# Nanobody variants against a Domibacillus FeS cluster biogenesis protein

The target is an FeS cluster biogenesis domain-containing protein from Domibacillus.

Target sequence: MKIELTLSARQQLLGWPVTESQVPRIDANLSGGCSLSVHFSLVLDEPRRNDTVIDCGDGVSLYIDRFTDRYMEEETVVDYTDEDGFIFKNSFGSSCTV

Starting nanobody, numbered sequentially along its chain: EVQLLESGGGEVQPGGSLRLSCAASGFAVSDTGMSWYRQAPGKQREWVSVITARGSTYYAESVKGRFTISRDNAKNTLYLQMSSLRAEDTAVYYCTSPLPKPSNPGVAEQYWGQGTLVTVKP

Here is the predicted structure of the unmutated complex.
């Protein structure tokens, strides 16, 4: 898995209150209906024993569990804007197969 | 209540120096990363520097080597030492910090000061 941070996303994450018990984590949230949607977010949460730690360089590491890893694209770009916060971009979006 | 209060701005000649201060209340400056941003008239807000919770420092290329970010934990204050100032450094400077939201600690909420004006005379 490869995660690229834009400059703006990196600048935001460098300011986060990272501690031994509180790390930047990517969560995956599934929502249903006529389409299955996966929504990714960045949160502060405890590290878990079987986390994959993605080194994004220059002092930023992101933590994901196997559930999140299952749903993330192999290559993901994380961006940040003042209007939308963190934005997860990949080569393909979610789709409904119903 | 979280507050950030910037001070130390003013007018300065090119090549001069200023030190900006950001007095924090409602949290300890040592517990989080803190950043400086600046906004020149008619331009978008620009990131300048960060000191991380662990004490590492990072700078925008445009200020690297001229600006130094630091903090004094006993005074609960963030600093930006600016030297070799140029006309393009003229801006309102803001300090900012993300803190865990009390109602949902997994969400980081961004707090901003009101800004302090730095004017570098041509």
């Amino acid at each position: 898995m490869k995660i690229e941070l834009t400059l703006s996303a990196r600048q935001q994450l460098l300011g986060w209150p990272v501690t031994e018990s509180q790390v930047p984590r990517i969560d995956a949230n599934l929502s249903g209906g006529c389409s299955l949607s996966v929504h990714f977010s960045l949160v502060l949460d405890e590290p878990r024993r079987n986390d994959t730690v993605i080194d994004c360089g220059d002092g930023v590491s992101l933590y994901i569990d196997r559930f999140t890893d299952r749903y993330m694209e192999e290559e993901t770009v994380v961006d940040y804007t003042d209007e939308d916060g963190f934005i997860f971009k990949n080569s393909f979006g979610s789709s409904c197969t119903v | 209540e979280v507050q950030l209060l910037e001070s130390g701005g003013g007018e300065v000649q090119p090549g001069g120096s200023l030190r900006l201060s950001c007095a924090a209340s409602g949290f300890a400056v040592s517990d989080t990363g803190m950043s400086w941003y600046r906004q020149a008239p008619g331009k978008q807000r620009e990131w300048v520097s960060v000191i991380t919770a662990r004490g590492s420092t990072y700078y925008a290329e445009s200020v690297k080597g001229r600006f130094t970010i630091s903090r004094d934990n006993a005074k609960n204050t963030l600093y930006l030492q600016m030297s070799s100032l140029r006309a393009e450094d003229t801006a309102v400077y803001y300090c900012t910090s993300p803190l865990p939201k009390p109602s949902n600690p997994g969400v980081a909420e961004q707090y901003w000061g009101q800004g302090t004006l730095v004017t570098v005379k041509p």

All structures and binding changes here come from a model's assessment of each variant's interface, so they are computed rather than measured.

## The CDR1 and CDR3 loops

Together, G33F in the nanobody's CDR1 and P100A in its CDR3 are predicted to destabilize the complex greatly. In the starting design, our first reference, G33 makes a backbone-to-backbone hydrogen bond with target G15, and P100 rests against target P17. The variant has no reliable pose. A phenyl ring may obstruct the close approach of the backbones, but either mutation could be responsible.

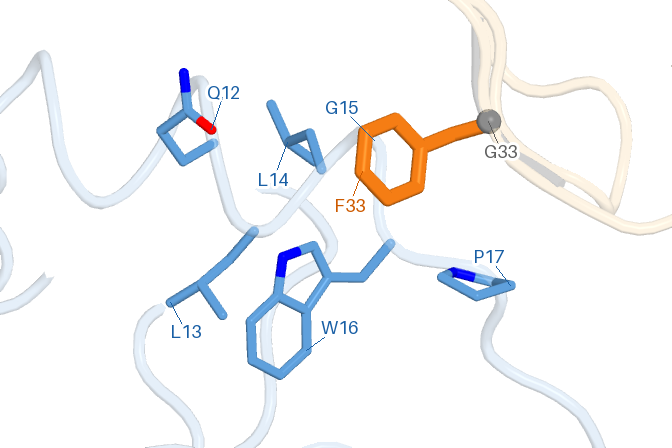
G33F overlaid on the reference pose near target G15, W16 and P17, with the old side chain gray, the new one orange and target residues blue. The close-ups each come from a single predicted structure, whose polar contacts are dashed; a bond that most other predictions lack is treated as absent in the text.

P105D, in CDR3, is predicted to weaken binding. The proline only grazes target Q22 and L44, and the aspartate variant cannot be placed with confidence. Such light contacts explain little, though proline's rigid ring may help shape the loop.

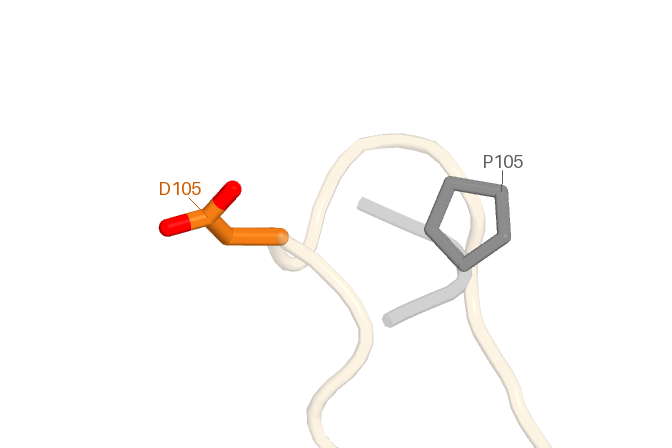
P105D on the reference pose, with no target residue near enough to draw.

Elsewhere in CDR3, P98G is predicted to destabilize the complex. P98 lies against target G15 and W16, while glycine leaves the binding geometry uncertain. Losing the ring removes nonpolar surface and frees the backbone, and both could be costly.

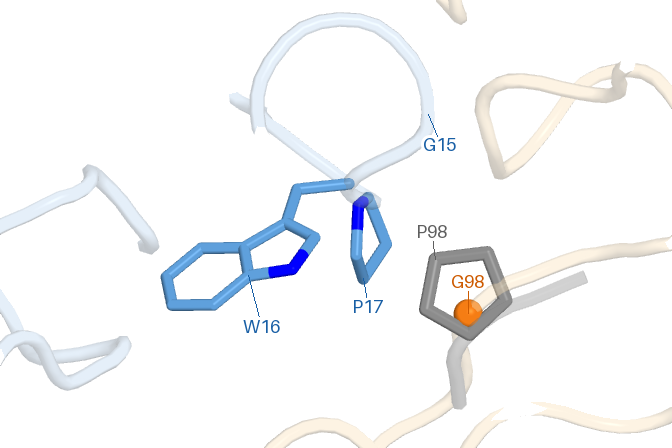
P98G beside target G15, W16 and P17.

## The CDR2 and CDR3 surfaces

The CDR2 mutation Y58K is predicted to weaken binding sharply. Y58 packs against target L14 and D58, and the model finds no dependable pose with lysine. A positive charge might seem a good partner for the aspartate, but a flexible lysine probably cannot replace the broad packing surface of a ring.

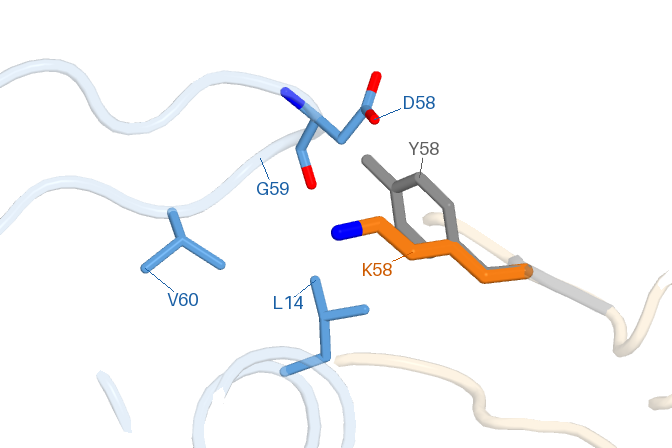
Y58K on the reference pose, near target L14, D58, G59 and V60.

With P105M, binding is predicted to weaken. Proline's faint contact with target Q22 and L44 gives way to an uncertain pose. Since both a charged and a hydrophobic replacement fare worse, this CDR3 proline may matter mainly for its backbone shape.

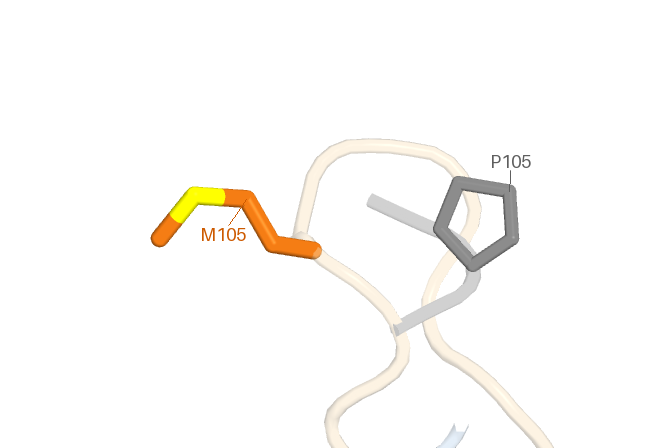
P105M on the reference pose, with no target residue within drawing range.

Combining P98A and A108E in CDR3 is predicted to destabilize the complex severely. Both original residues touch target W16, and P98 also meets target G15. The variant's placement is unresolved. Less packing and a charge beside the tryptophan are plausible costs, but their effects cannot be separated.

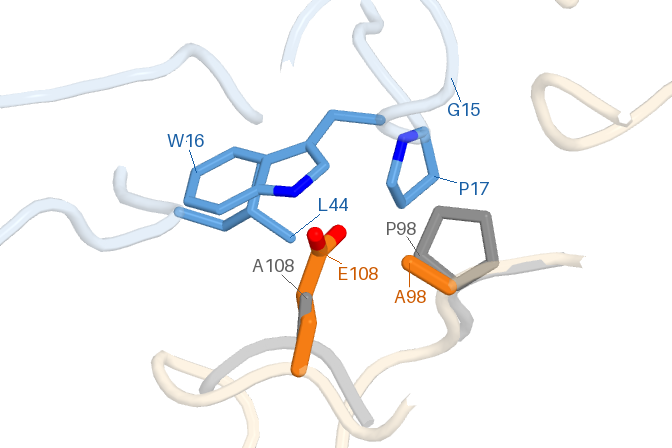
P98A and A108E on the reference pose, with target G15, W16, P17 and L44.

In CDR2, T52M is predicted to weaken binding greatly. The compact threonine sits against target L14, whereas methionine yields no convincing arrangement. There may be too little room for the longer chain.

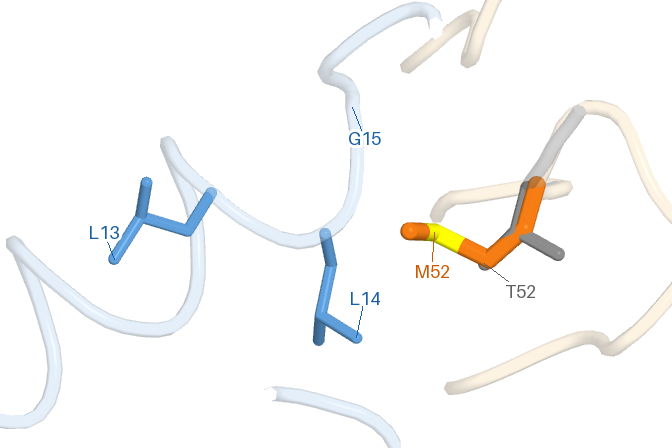
T52M on the reference pose, beside target L13, L14 and G15.

## Along the target's L14 to T19 stretch

A53L in CDR2 and P98V in CDR3 are jointly predicted to stabilize the complex substantially. A53 only brushes target W16 and V18, while L53 packs against target P17. Binder position 98 shifts from target G15 and W16 to W16 and P17, and binder A108 gains contact with target L44. Fuller coverage of this nonpolar patch probably helps, although neither mutation can take the credit alone. The double variant becomes the reference.

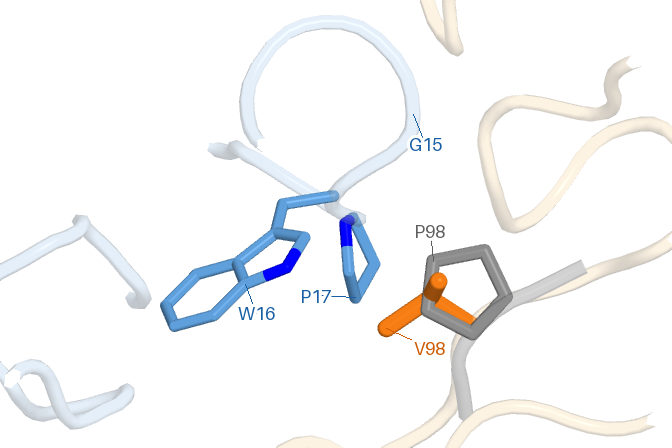
P98V with target G15, W16 and P17.

Binding is predicted to weaken steeply with V50L in CDR2. Valine contacts target L14, and the leucine variant has no trustworthy pose. Both side chains are hydrophobic, which suggests a snug site where one extra carbon or different branching spoils the fit.

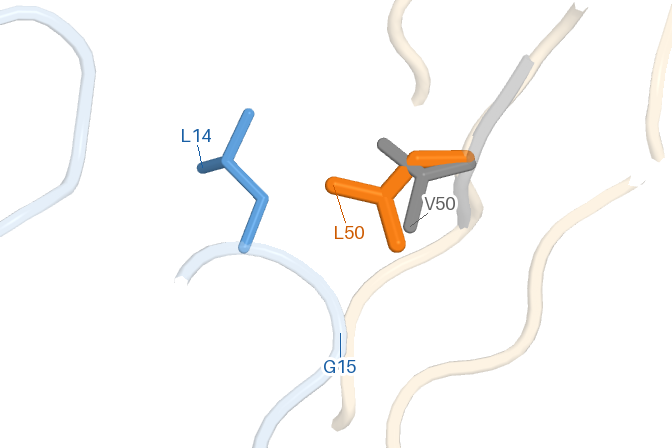
V50L on the reference pose, next to target L14 and G15.

R54S, also in CDR2, is predicted to destabilize the complex. Arginine skims target V18 and T19, while serine keeps no consistent contact. The longer reach may be useful, but these marginal contacts offer only a partial explanation.

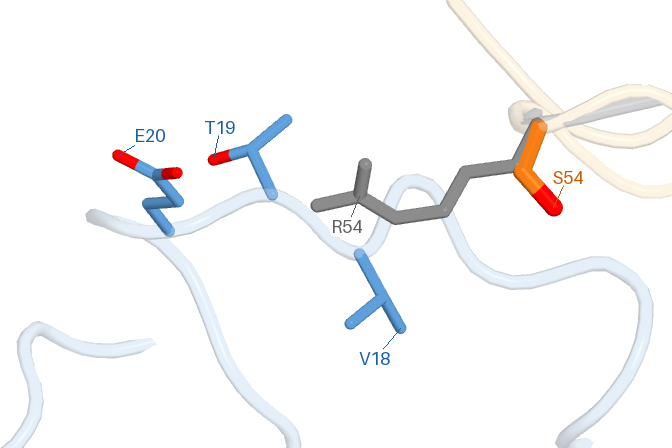
R54S near target V18, T19 and E20.

G33I, in CDR1, is predicted to weaken binding drastically. Glycine's backbone bonds to target G15, and with isoleucine the model cannot settle on a pose. This single mutation shows that position 33 is sensitive in itself. As may be true of phenylalanine earlier, the added bulk probably holds the backbones apart.

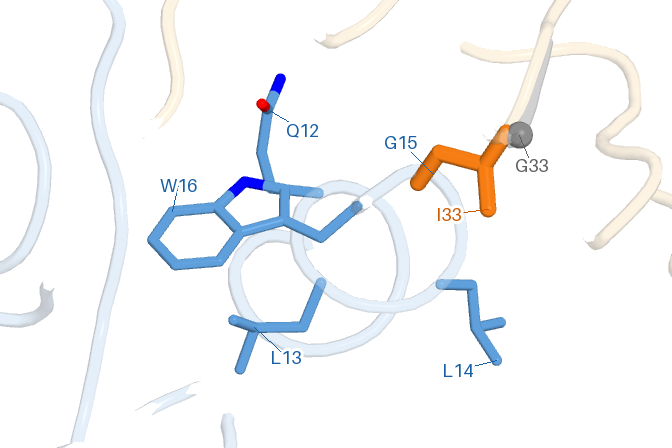
G33I on the reference pose, alongside target Q12 through W16.

V98W, in CDR3, is predicted to strengthen binding. Valine touches target W16 and P17, whereas tryptophan spreads across target Q12, G15, W16 and Y80. Its broad indole ring appears to fill space that smaller residues leave open, reaching two aromatic neighbors at once. W98 joins L53 in the reference.

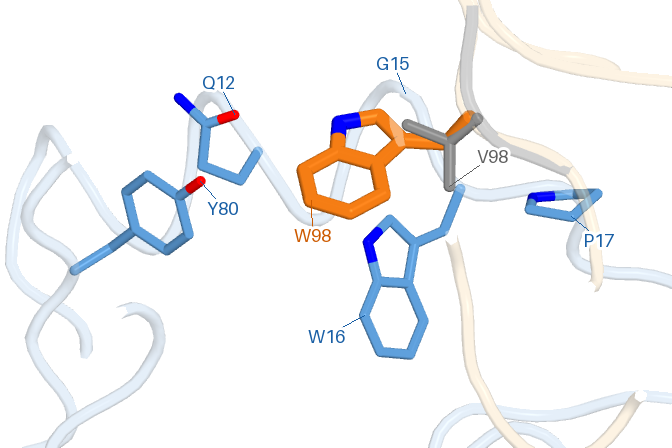
V98W among target Q12, G15, W16, P17 and Y80.

## CDR3 at the target's V43 to D45 strand

G106F is predicted to leave binding essentially unchanged. Phenylalanine preserves glycine's backbone hydrogen bond to target L44 and adds packing against target D45. There seems to be room for a large side chain, but a nonpolar ring has little to offer a carboxylate. The reference keeps glycine.

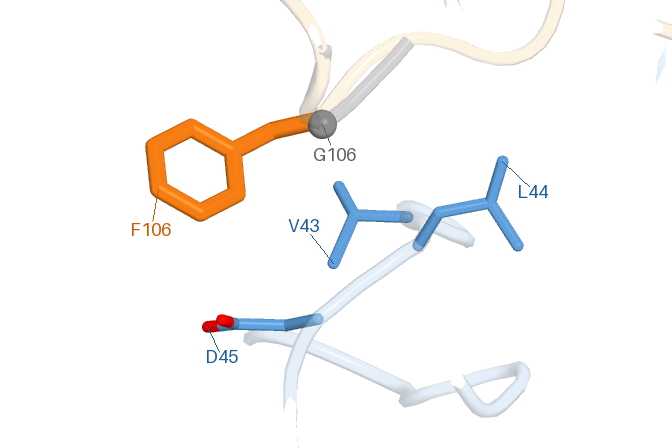
G106F beside target V43, L44 and D45.

At the same position, G106R is predicted to stabilize the complex. Arginine retains the backbone bond to target L44, leans on V43 and forms salt bridges with D27 and D45. It also approaches the positive charge of target R48, but the two acidic partners apparently outweigh that repulsion. Comparison with phenylalanine suggests that charge matters more than bulk here. R106 is carried into the reference.

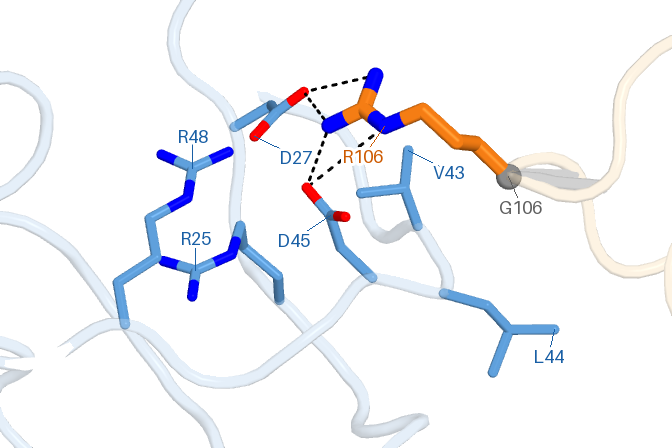
G106R with target R25, D27, V43, L44, D45 and R48.

## Around target L14 and G15

T52Y, in CDR2, is predicted to destabilize the complex heavily. Threonine fits against target L14, while the tyrosine variant cannot be positioned reliably. Alongside methionine, this points to a site too cramped for large side chains.

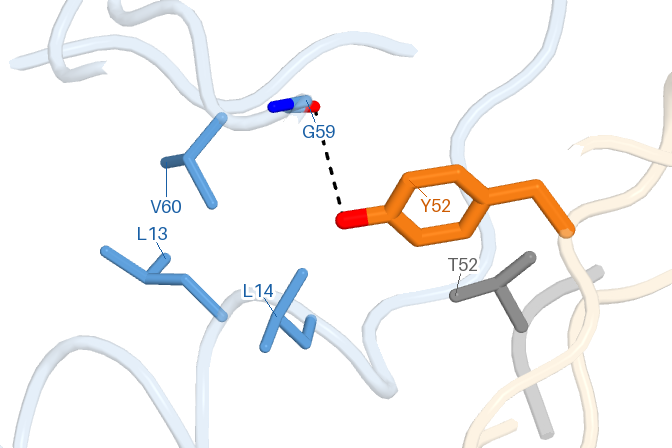
T52Y on the reference pose, near target L13, L14, G59 and V60.

The mutation T52V is predicted to weaken binding. Valine touches target L14 just as threonine does, but binder T32 and G33 both lose their hydrogen bonds to the backbone of target G15. Valine has nearly threonine's shape, with a methyl in place of the hydroxyl, so that hydroxyl may help keep neighboring CDR1 aligned.

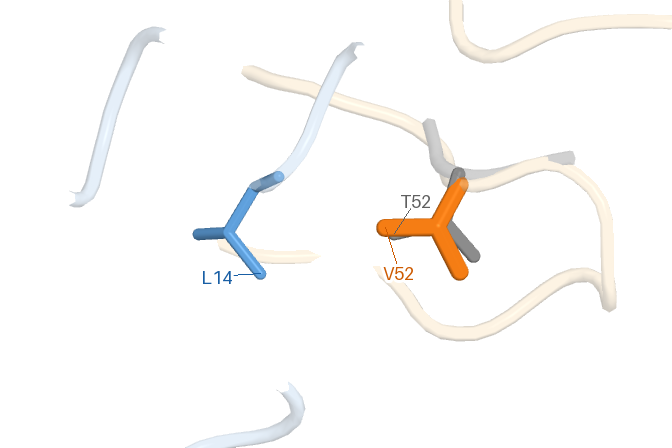
T52V next to target L14.

Pairing Y58F in CDR2 with W98G in CDR3 is predicted to destabilize the complex. F58 still packs against target L14 and D58 but lacks tyrosine's hydrogen bond to the D58 backbone. G98 trades tryptophan's broad packing for a backbone bond to target G15. Meanwhile, binder G33 loses its own bond to G15, and binder Q110 gains one to target Q12. The new bonds apparently fail to cover the losses, though each mutation's share is unknown.

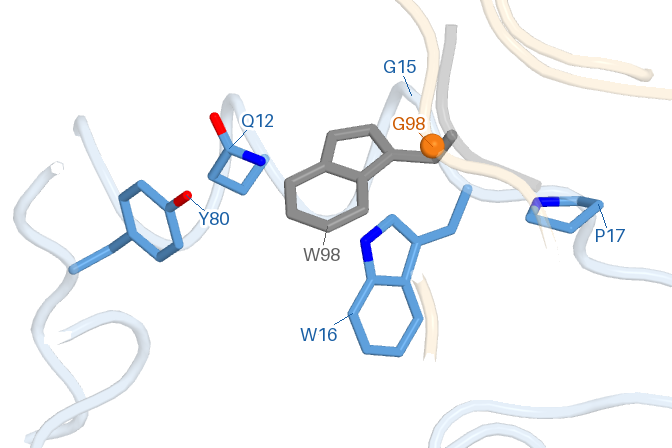
W98G with target Q12, G15, W16, P17 and Y80.

## The whole interface

The best design carries A53L, P98W and G106R relative to the start, and it is predicted to bind much more strongly, with a confidently modelled interface.

Final sequence: EVQLLESGGGEVQPGGSLRLSCAASGFAVSDTGMSWYRQAPGKQREWVSVITLRGSTYYAESVKGRFTISRDNAKNTLYLQMSSLRAEDTAVYYCTSWLPKPSNPRVAEQYWGQGTLVTVKP

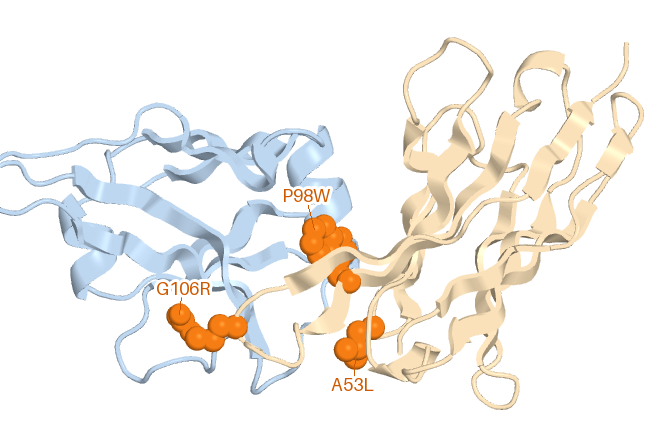
The final complex, with the target pale blue, the binder pale orange and side chains that differ from the start as orange spheres.

The predictions favor a binder that covers the target's L14 to P17 stretch closely. That means a broad aromatic side chain at binder position 98, with nonpolar support from P100, A108 and L53, although L53's contribution is never isolated. At position 106 they favor arginine, which reaches target D27 and D45 while its backbone bonds to L44. The framework adds contacts that no variant tests: binder Y37 with target Q12, R45 with target D82, and W47 with target Q11.

Around target L14 and G15, the predictions favor a precise fit, with binder glycine at 33, valine at 50, threonine at 52 and tyrosine at 58. They also favor keeping R54 and P105 despite their light contacts. The changes to avoid are added bulk at 33, 50 or 52, loss of the hydroxyl at 52, lysine at 58 and glycine at 98.